Researcher: An aspartate interrupts a largely hydrophobic stretch of helix in our target, a DUF3800 domain-containing protein from Eubacteriales. A 67-residue minibinder lies against it.

Target: MAFELYCHKFCGIVKQESVLDSIFESKKTKQRYLDYVYKISVKRAFEQLILNKQIIPNEIENIYFFVDEHTTATNGRYELREGIEQELKHGTHNFEYNAYYPPIFPNVRSIDMKFCNSESTLLVRAADIVANRVFYLQRNDLIKLNAINDINLIYFP

Starting binder: MLRFRFGDTVYELSEGSREEHRRERRRWRRNAREDDRDHVLFMFIERNERSNDIIVASSSAYYPDRQ

Predicted complex (target, then binder):
């Protein structure tokens, strides 16, 4: 029996020429930046889904993240889950600008994150296939990448 | 079996497709250069119409850090 995956597709793309070299010179600063990319991609994806009325924030009870272990933050897996929970459930404050960024899902019961082997978890394997196709197309055939419908591209820095 | 579309390709994934996935991953990454710091994060986000849960499945592609 075939199960047809019916979901929203979001892609965060970091272009190396647009990021300061110093960020990628250290494993620690590179990981912090990639965690930022993850958190912001998640935040922007949910903001778009809410704007389009495809998700109603107060109806959501639980959010489960299944993250390919090969993509990861080395020793920052716990910090990534906590950072996501902070962004989504509790809100963040930027003291430099005296700005508060309210939570997206203040009523969510739990936010859970599991790091998975893409070879054994089909949904994560599907994500890995697409990530690698986008990586290739971004480098080698940008016209084809931009012609793909129903994927939302988010560019970084 | 999981079925999905990306671009003009329809994928069908099962237990038996693991080896082709590994081979394809190596193929796509083999074209990367050592000085390439591009990074791609991809996320599926699923909102089940009959539940109050969201599932996010994600993976990344990048040139492996050798040092």
């Amino acid at each position: 029996m075939a199960f047809e995956l019916y979901c929203h597709k979001f892609c965060g793309i970091v272009k190396q020429e647009s990021v300061l070299d110093s960020i990628f010179e250290s494993k620690k600063t590179k990981q912090r930046y990639l965690d930022y990319v993850y958190k912001i991609s998640v935040k922007r994806a949910f903001e778009q889904l809410i704007l389009n009325k495809q998700i109603i924030p107060n109806e959501i009870e639980n959010i489960y993240f299944f993250v390919d272990e090969h993509t990861t933050a080395t020793n920052g897996r716990y910090e990534l889950r906590e950072g996501i929970e902070q962004e989504l459930k509790h809100g963040t404050h930027n003291f430099e600008y005296n700005a508060y960024y309210p939570p997206i899902f203040p009523n969510v019961r739990s936010i859970d994150m599991k790091f998975c082997n893409s070879e054994s978890t089909l949904l994560v394997r599907a994500a890995d296939i697409v990530a690698n196709r986008v990586f290739y197309l971004q480098r080698n055939d940008l016209i084809k990448l931009n012609a793909i419908n129903d994927i939302n591209l988010i560019y970084f820095p | 079996m999981l079925r999905f579309r990306f671009g003009d390709t329809v994928y069908e994934l099962s237990e038996g497709s693991r080896e082709e996935h590994r081979r394809e991953r190596r193929r796509w990454r083999r074209n990367a250069r050592e000085d390439d710091r591009d990074h791609v994060l991809f996320m599926f986000i699923e909102r089940n119409e009959r539940s109050n849960d969201i599932i996010v499945a994600s993976s990344s592609a990048y040139y492996p850090d050798r040092q």

Modeller: That is target Asp128, near Arg125 and Ile129. The binder also pairs its strands with the target's. Every structure here is computed, and each effect reflects a model's assessment of the interface rather than a measurement.

Researcher: Each step alters the incumbent, the best binder so far. What does Arg22→Ser/Leu41→Phe do?

Modeller: It is predicted to be tolerated, with no gain. On the binder helix, Ser22 replaces a salt bridge to target Glu119 with a hydrogen bond. Phe41, in the third strand, reaches beyond target Tyr38 to Leu34, Val37 and Thr71.

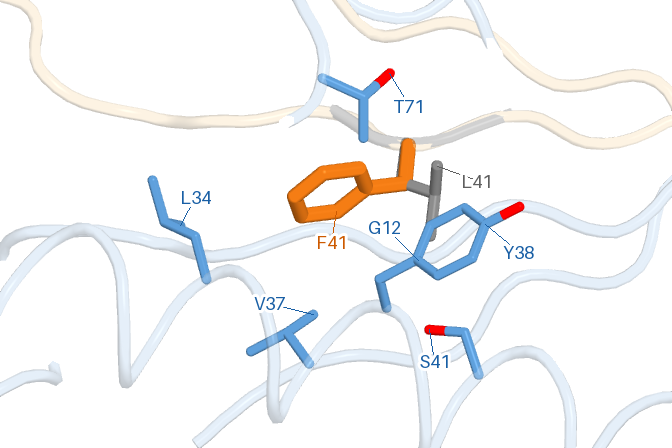
Leu41→Phe near target Leu34, Val37 and Tyr38, with the old side chain gray, the new one orange and target residues blue. Here and below, any dashes link polar atoms that lie close in one sampled model; the text follows the consensus of the predictions, so the two can differ.

Researcher: And Trp28→Arg/Val56→Ile?

Modeller: Computed binding holds steady. Helix residue 28 leaves target Arg133 and Tyr136 and forms a salt bridge with Asp128, which binder Arg25 loses. Ile56, in the fourth strand, adds target Phe46. The starting design remains the incumbent.

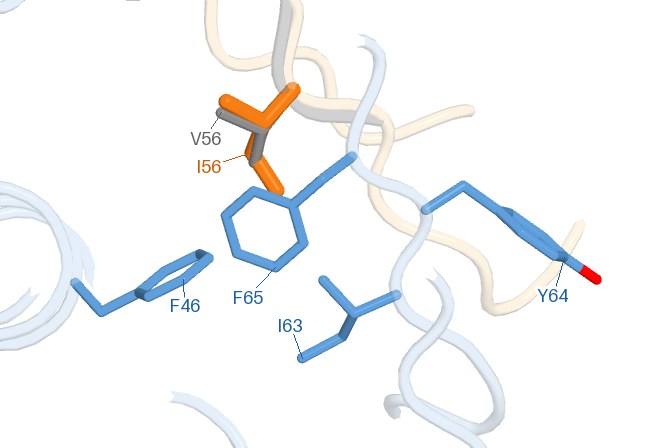
Val56→Ile with target Phe46 and Phe65.

Researcher: What about Arg25→Tyr/Tyr63→Phe?

Modeller: Affinity is expected to stay similar. Helix residue 25 gives up its bonds to target Ser118 and Asp128, so these seem dispensable. Loop residue 63 only grazes target Phe135 either way.

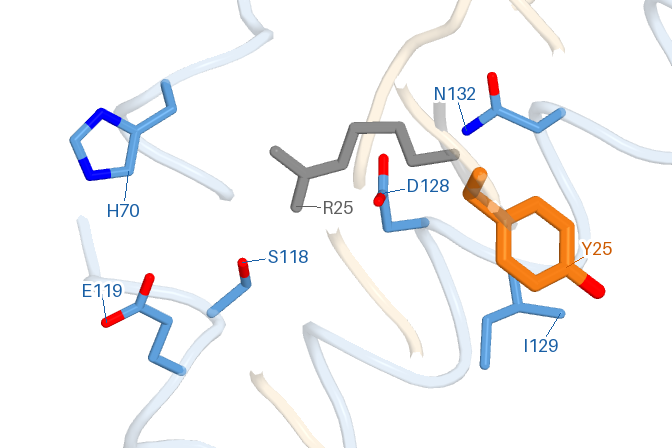
Arg25→Tyr near target Ser118 and Asp128.

Researcher: Ser14→Tyr/Phe44→Asp?

Modeller: The model sees little difference. Loop residue 14 bonds to target Arg125 through its backbone, which tyrosine preserves. In the third strand, Phe44 touches target Leu5, Cys7, Lys9, Ala126 and Ala127, while aspartate keeps only Cys7. The contacts don't explain why that costs so little.

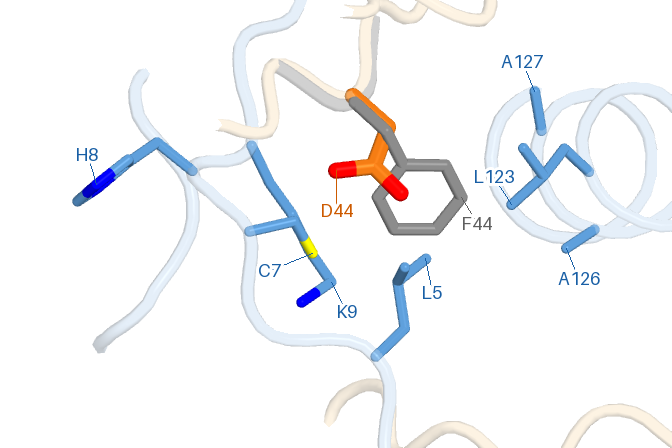
Phe44→Asp among target Leu5, Cys7 and Ala127.

Researcher: How does Val40→Tyr/Asn52→Arg fare?

Modeller: It is about as likely to bind, by the model. Tyr40, in the third strand, trades target Ala131 for Cys11, Ile13 and Gln138. Loop residue Arg52 adds a salt bridge to target Glu61. Neither is kept.

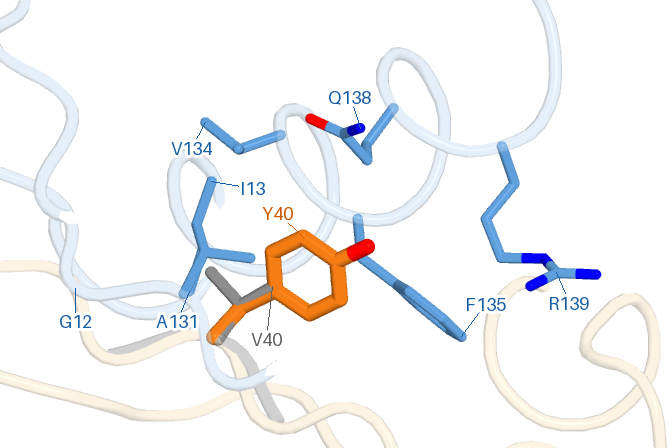
Val40→Tyr near target Ile13, Phe135 and Gln138.

Researcher: His21→Gln/Phe44→Gln?

Modeller: Predicted affinity hardly moves. On the helix, Gln21 preserves histidine's hydrogen bond to target Asp128 and adds one to Ser118. Gln44, like aspartate, retains only target Cys7.

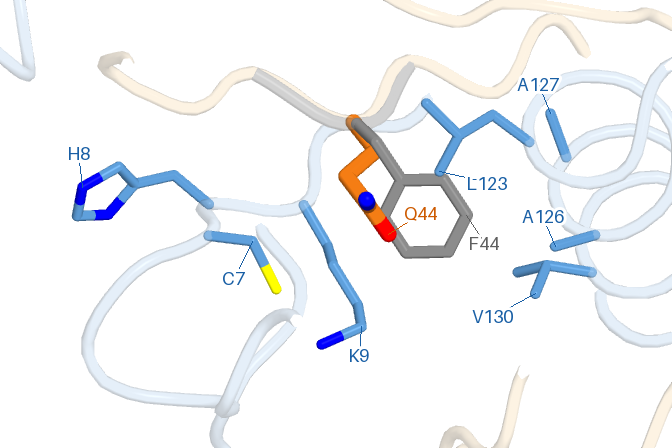
Phe44→Gln beside target Cys7, Ala126 and Ala127.

Researcher: What happens with Glu46→Pro/Tyr63→Pro?

Modeller: The pair is predicted to be neutral. Both sites start with marginal contact. Pro46, in the third strand, settles against target Leu5 and Cys7, and Pro63 against Phe135. Proline lacks a backbone hydrogen donor, but apparently neither site needs one.

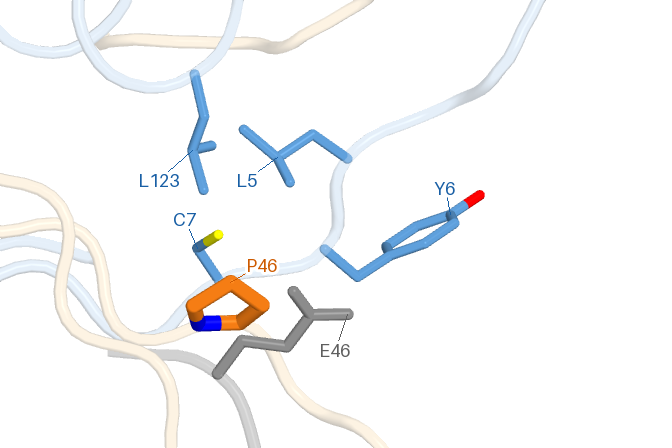
Glu46→Pro near target Leu5, Tyr6 and Cys7.

Researcher: Trp28→Arg/Ala61→Val?

Modeller: Computed binding stays level. Arg28 again pairs with target Asp128, while binder His21 loses its hydrogen bond there. Val61, in the fourth strand, meets the same target Ala131, Asn132 and Phe135 as alanine, so its bulk finds nothing new.

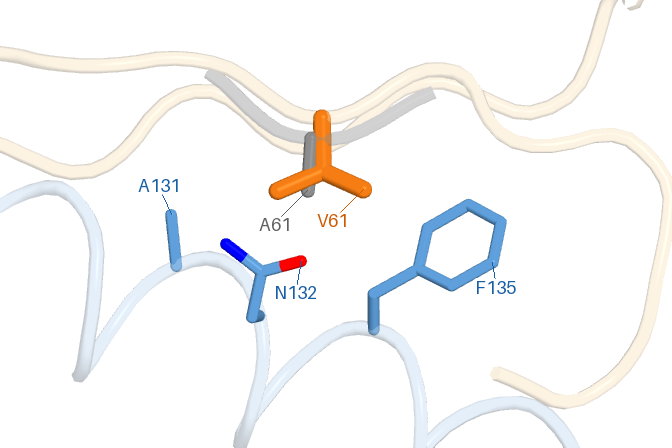
Ala61→Val against target Ala131, Asn132 and Phe135.

Researcher: And Trp28→Asp/Phe44→Leu?

Modeller: These substitutions are predicted to be tolerated. Asp28 has no lasting target contact, and Leu44 keeps just target Cys7 and Ala127. Neither aromatic ring appears essential.

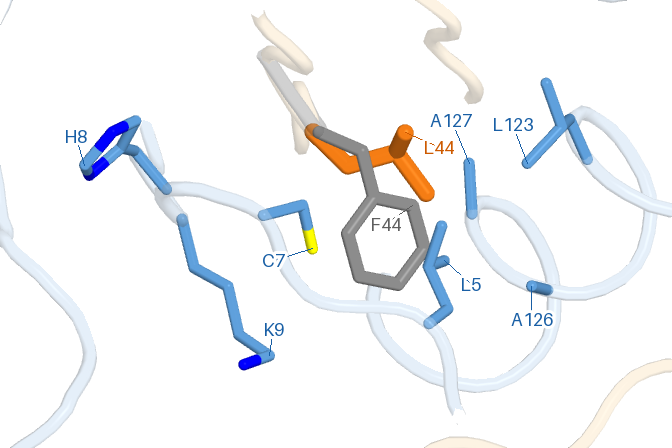
Phe44→Leu with target Cys7 and Ala127.

Researcher: Asp38→Gln/Ser59→His?

Modeller: No real change in affinity is expected. Loop residue 38 moves its hydrogen bond from the backbone of target Gln16 to that of Phe135. In the fourth strand, His59 stays against target Asp68 and Asp128 but loses serine's hydrogen bonds to them.

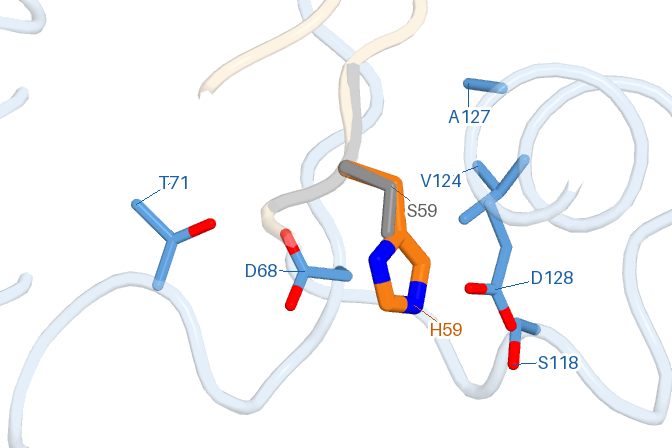
Ser59→His near target Asp68 and Asp128.

Researcher: What of Val56→Trp/Ser60→Val?

Modeller: It is predicted to bind much like the incumbent, still the starting design. Trp56 spreads onto target Val42, Ala45 and Phe46 and hydrogen-bonds to Tyr38. Its strand neighbour Val60 touches target Thr71, as serine does. Broader contact brings no evident benefit.

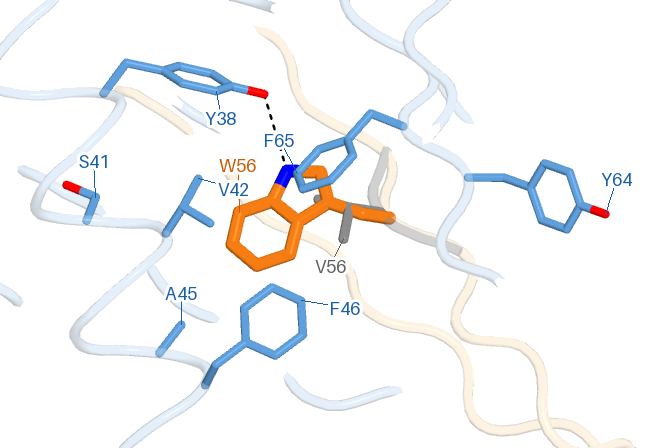
Val56→Trp among target Tyr38, Val42 and Phe46.

Researcher: Arg5→Ser/His21→Tyr?

Modeller: Computed binding goes up, and this becomes the incumbent. Tyr21 keeps histidine's contacts with target Arg125, Asp128 and Ile129, adds Glu119, and hydrogen-bonds to both Ser118 and Asp128. Binder Arg25 switches its salt bridge from Asp128 to Glu119. Residue 5, in the first strand, only brushes the target but sheds a positive charge near its Lys9. A larger ring with a hydroxyl plausibly suits this partly polar patch, though either substitution could contribute.

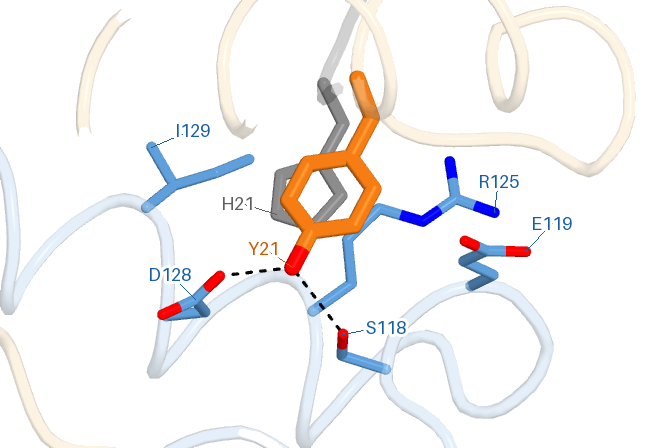
His21→Tyr with target Ser118, Arg125, Asp128 and Ile129.

Researcher: Then Leu13→Lys/Asp38→Glu?

Modeller: That is expected to reduce affinity, so the incumbent stands. Leu13, in the second strand, lies against target Arg125, Ala126 and Ile129; lysine keeps only Ile129 and brings positive charge near the arginine. This may outweigh the salt bridge Glu38 gains with target Arg139, which Asp38 only skims in this incumbent.

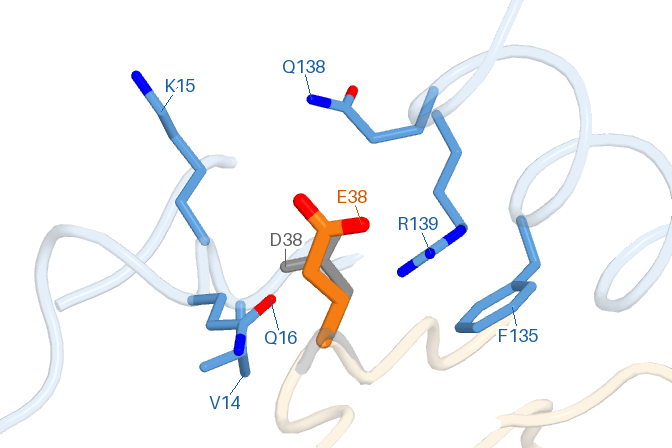
Asp38→Glu near target Gln16 and Arg139.

Researcher: Leu13→Phe/Arg47→His?

Modeller: The result is far less likely to bind, by the model, and is dropped. Phe13 keeps leucine's partners and adds target Leu122, but binder Ser17 loses its hydrogen bond to Arg125. His47, in the third strand, gains target Ile55 and forfeits the salt bridge to target Glu59. Crowding by the ring or the lost charge pair could be responsible.

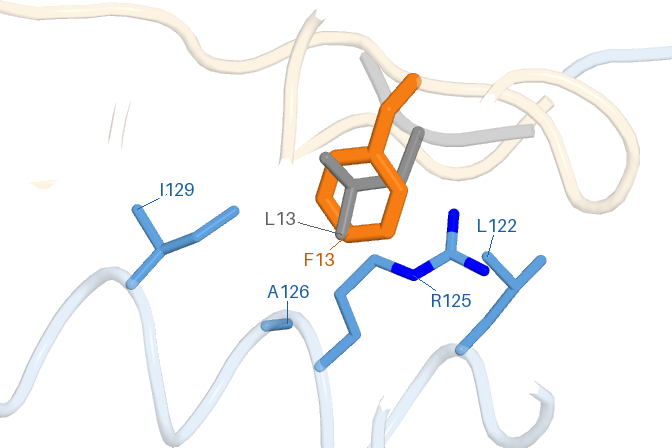
Leu13→Phe against target Leu122, Arg125, Ala126 and Ile129.

Researcher: How about Phe42→Val/Ser60→Thr?

Modeller: This design is predicted to bind more tightly and takes over as incumbent. Val42, in the third strand, retains target Cys11, Ala127, Val130 and Ala131 while releasing Lys9 and Ile151. Binder Ser5 and Gly7 gain backbone hydrogen bonds to target Lys9 and Asp150, and Thr60 makes only slight contact. The smaller valine may let the first strand settle closer, but its effect isn't isolated.

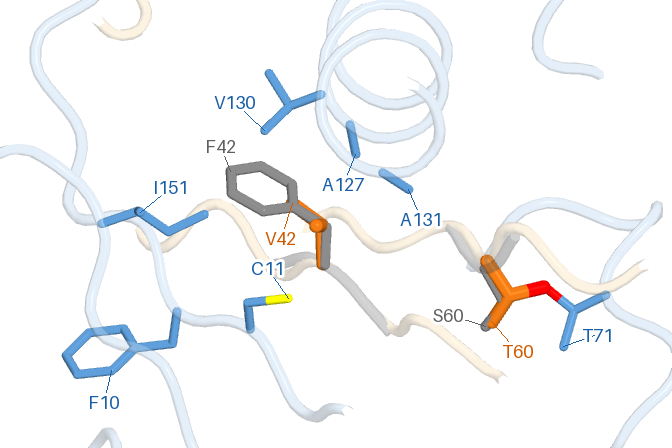
Phe42→Val/Ser60→Thr with target Cys11, Thr71, Ala127 and Val130.

Researcher: Phe6→Leu/Asp38→Ala?

Modeller: Computed binding goes down, and both are discarded. In the first strand, Leu6 loses phenylalanine's contact with target Val134, though it gains Lys9. In this incumbent Asp38 bonds to target Gln16's backbone and to Arg139, which alanine cannot do. Either loss may matter, although Gln38 was tolerated earlier.

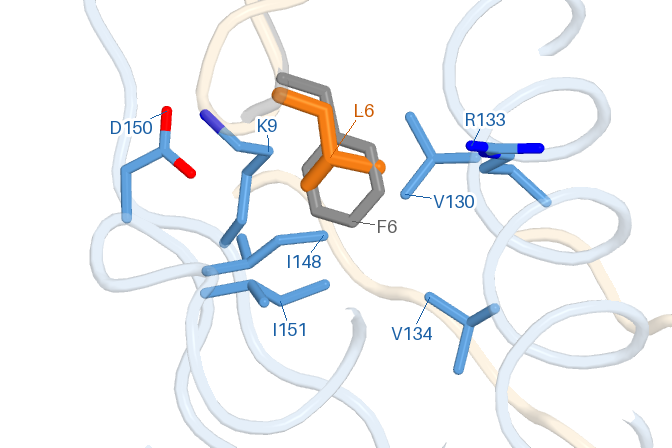
Phe6→Leu among target Val130, Val134, Ile148 and Ile151.

Researcher: And Tyr21→His/His39→Phe?

Modeller: It is predicted to be severely damaging. His21 keeps the hydrogen bond to target Asp128 but loses Ser118 and Ile129. Phe39, in the third strand, preserves its backbone pairing with target Val14 and adds Val37. The drop fits a role for Tyr21, though Phe39 may share the blame.

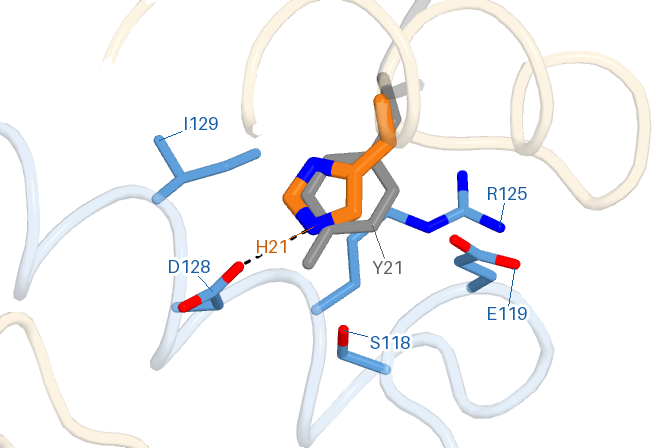
Tyr21→His near target Ser118, Asp128 and Ile129.

Researcher: Which design is best overall?

Modeller: The incumbent, carrying Arg5→Ser/His21→Tyr/Phe42→Val/Ser60→Thr. It is predicted to bind much more tightly than the start, with a confidently modelled interface.

Final binder: MLRFSFGDTVYELSEGSREEYRRERRRWRRNAREDDRDHVLVMFIERNERSNDIIVASSTAYYPDRQ

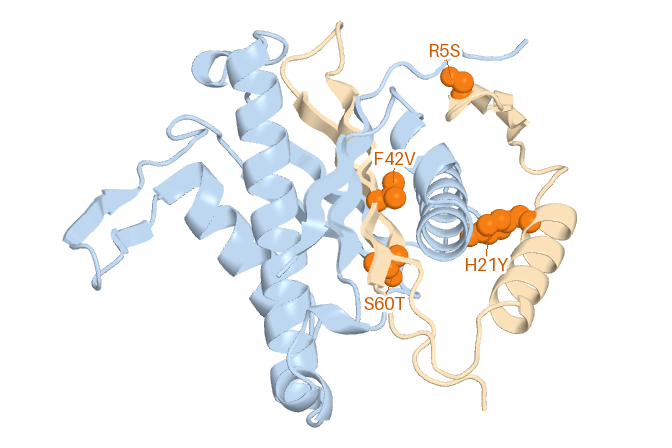
The final complex, with the target pale blue, the binder pale orange and side chains that differ from the start as orange spheres.

Researcher: So what does this target want from a binder?

Modeller: The predictions favor backbone pairing with the target strands around Phe10 and Tyr64, plus well-sized hydrophobic side chains against the helix bearing Asp128. On the binder, that suggests compact valine at 42, leucine at 13 and phenylalanine at 6. Tyrosine at 21 offers a ring for target Arg125 and Ile129 and a hydroxyl for Ser118 and Asp128. Binder Arg47 and Asp38 complement target Glu59 and Arg139.

Since substitutions came in pairs, individual preferences remain inferences. The predictions argue against lysine or phenylalanine at 13, against combining Leu6 with Ala38, and against His21 with Phe39. Binder positions 25, 28 and 44 look permissive, while extra bulk at 40, 41, 56 or 61 brings no predicted gain.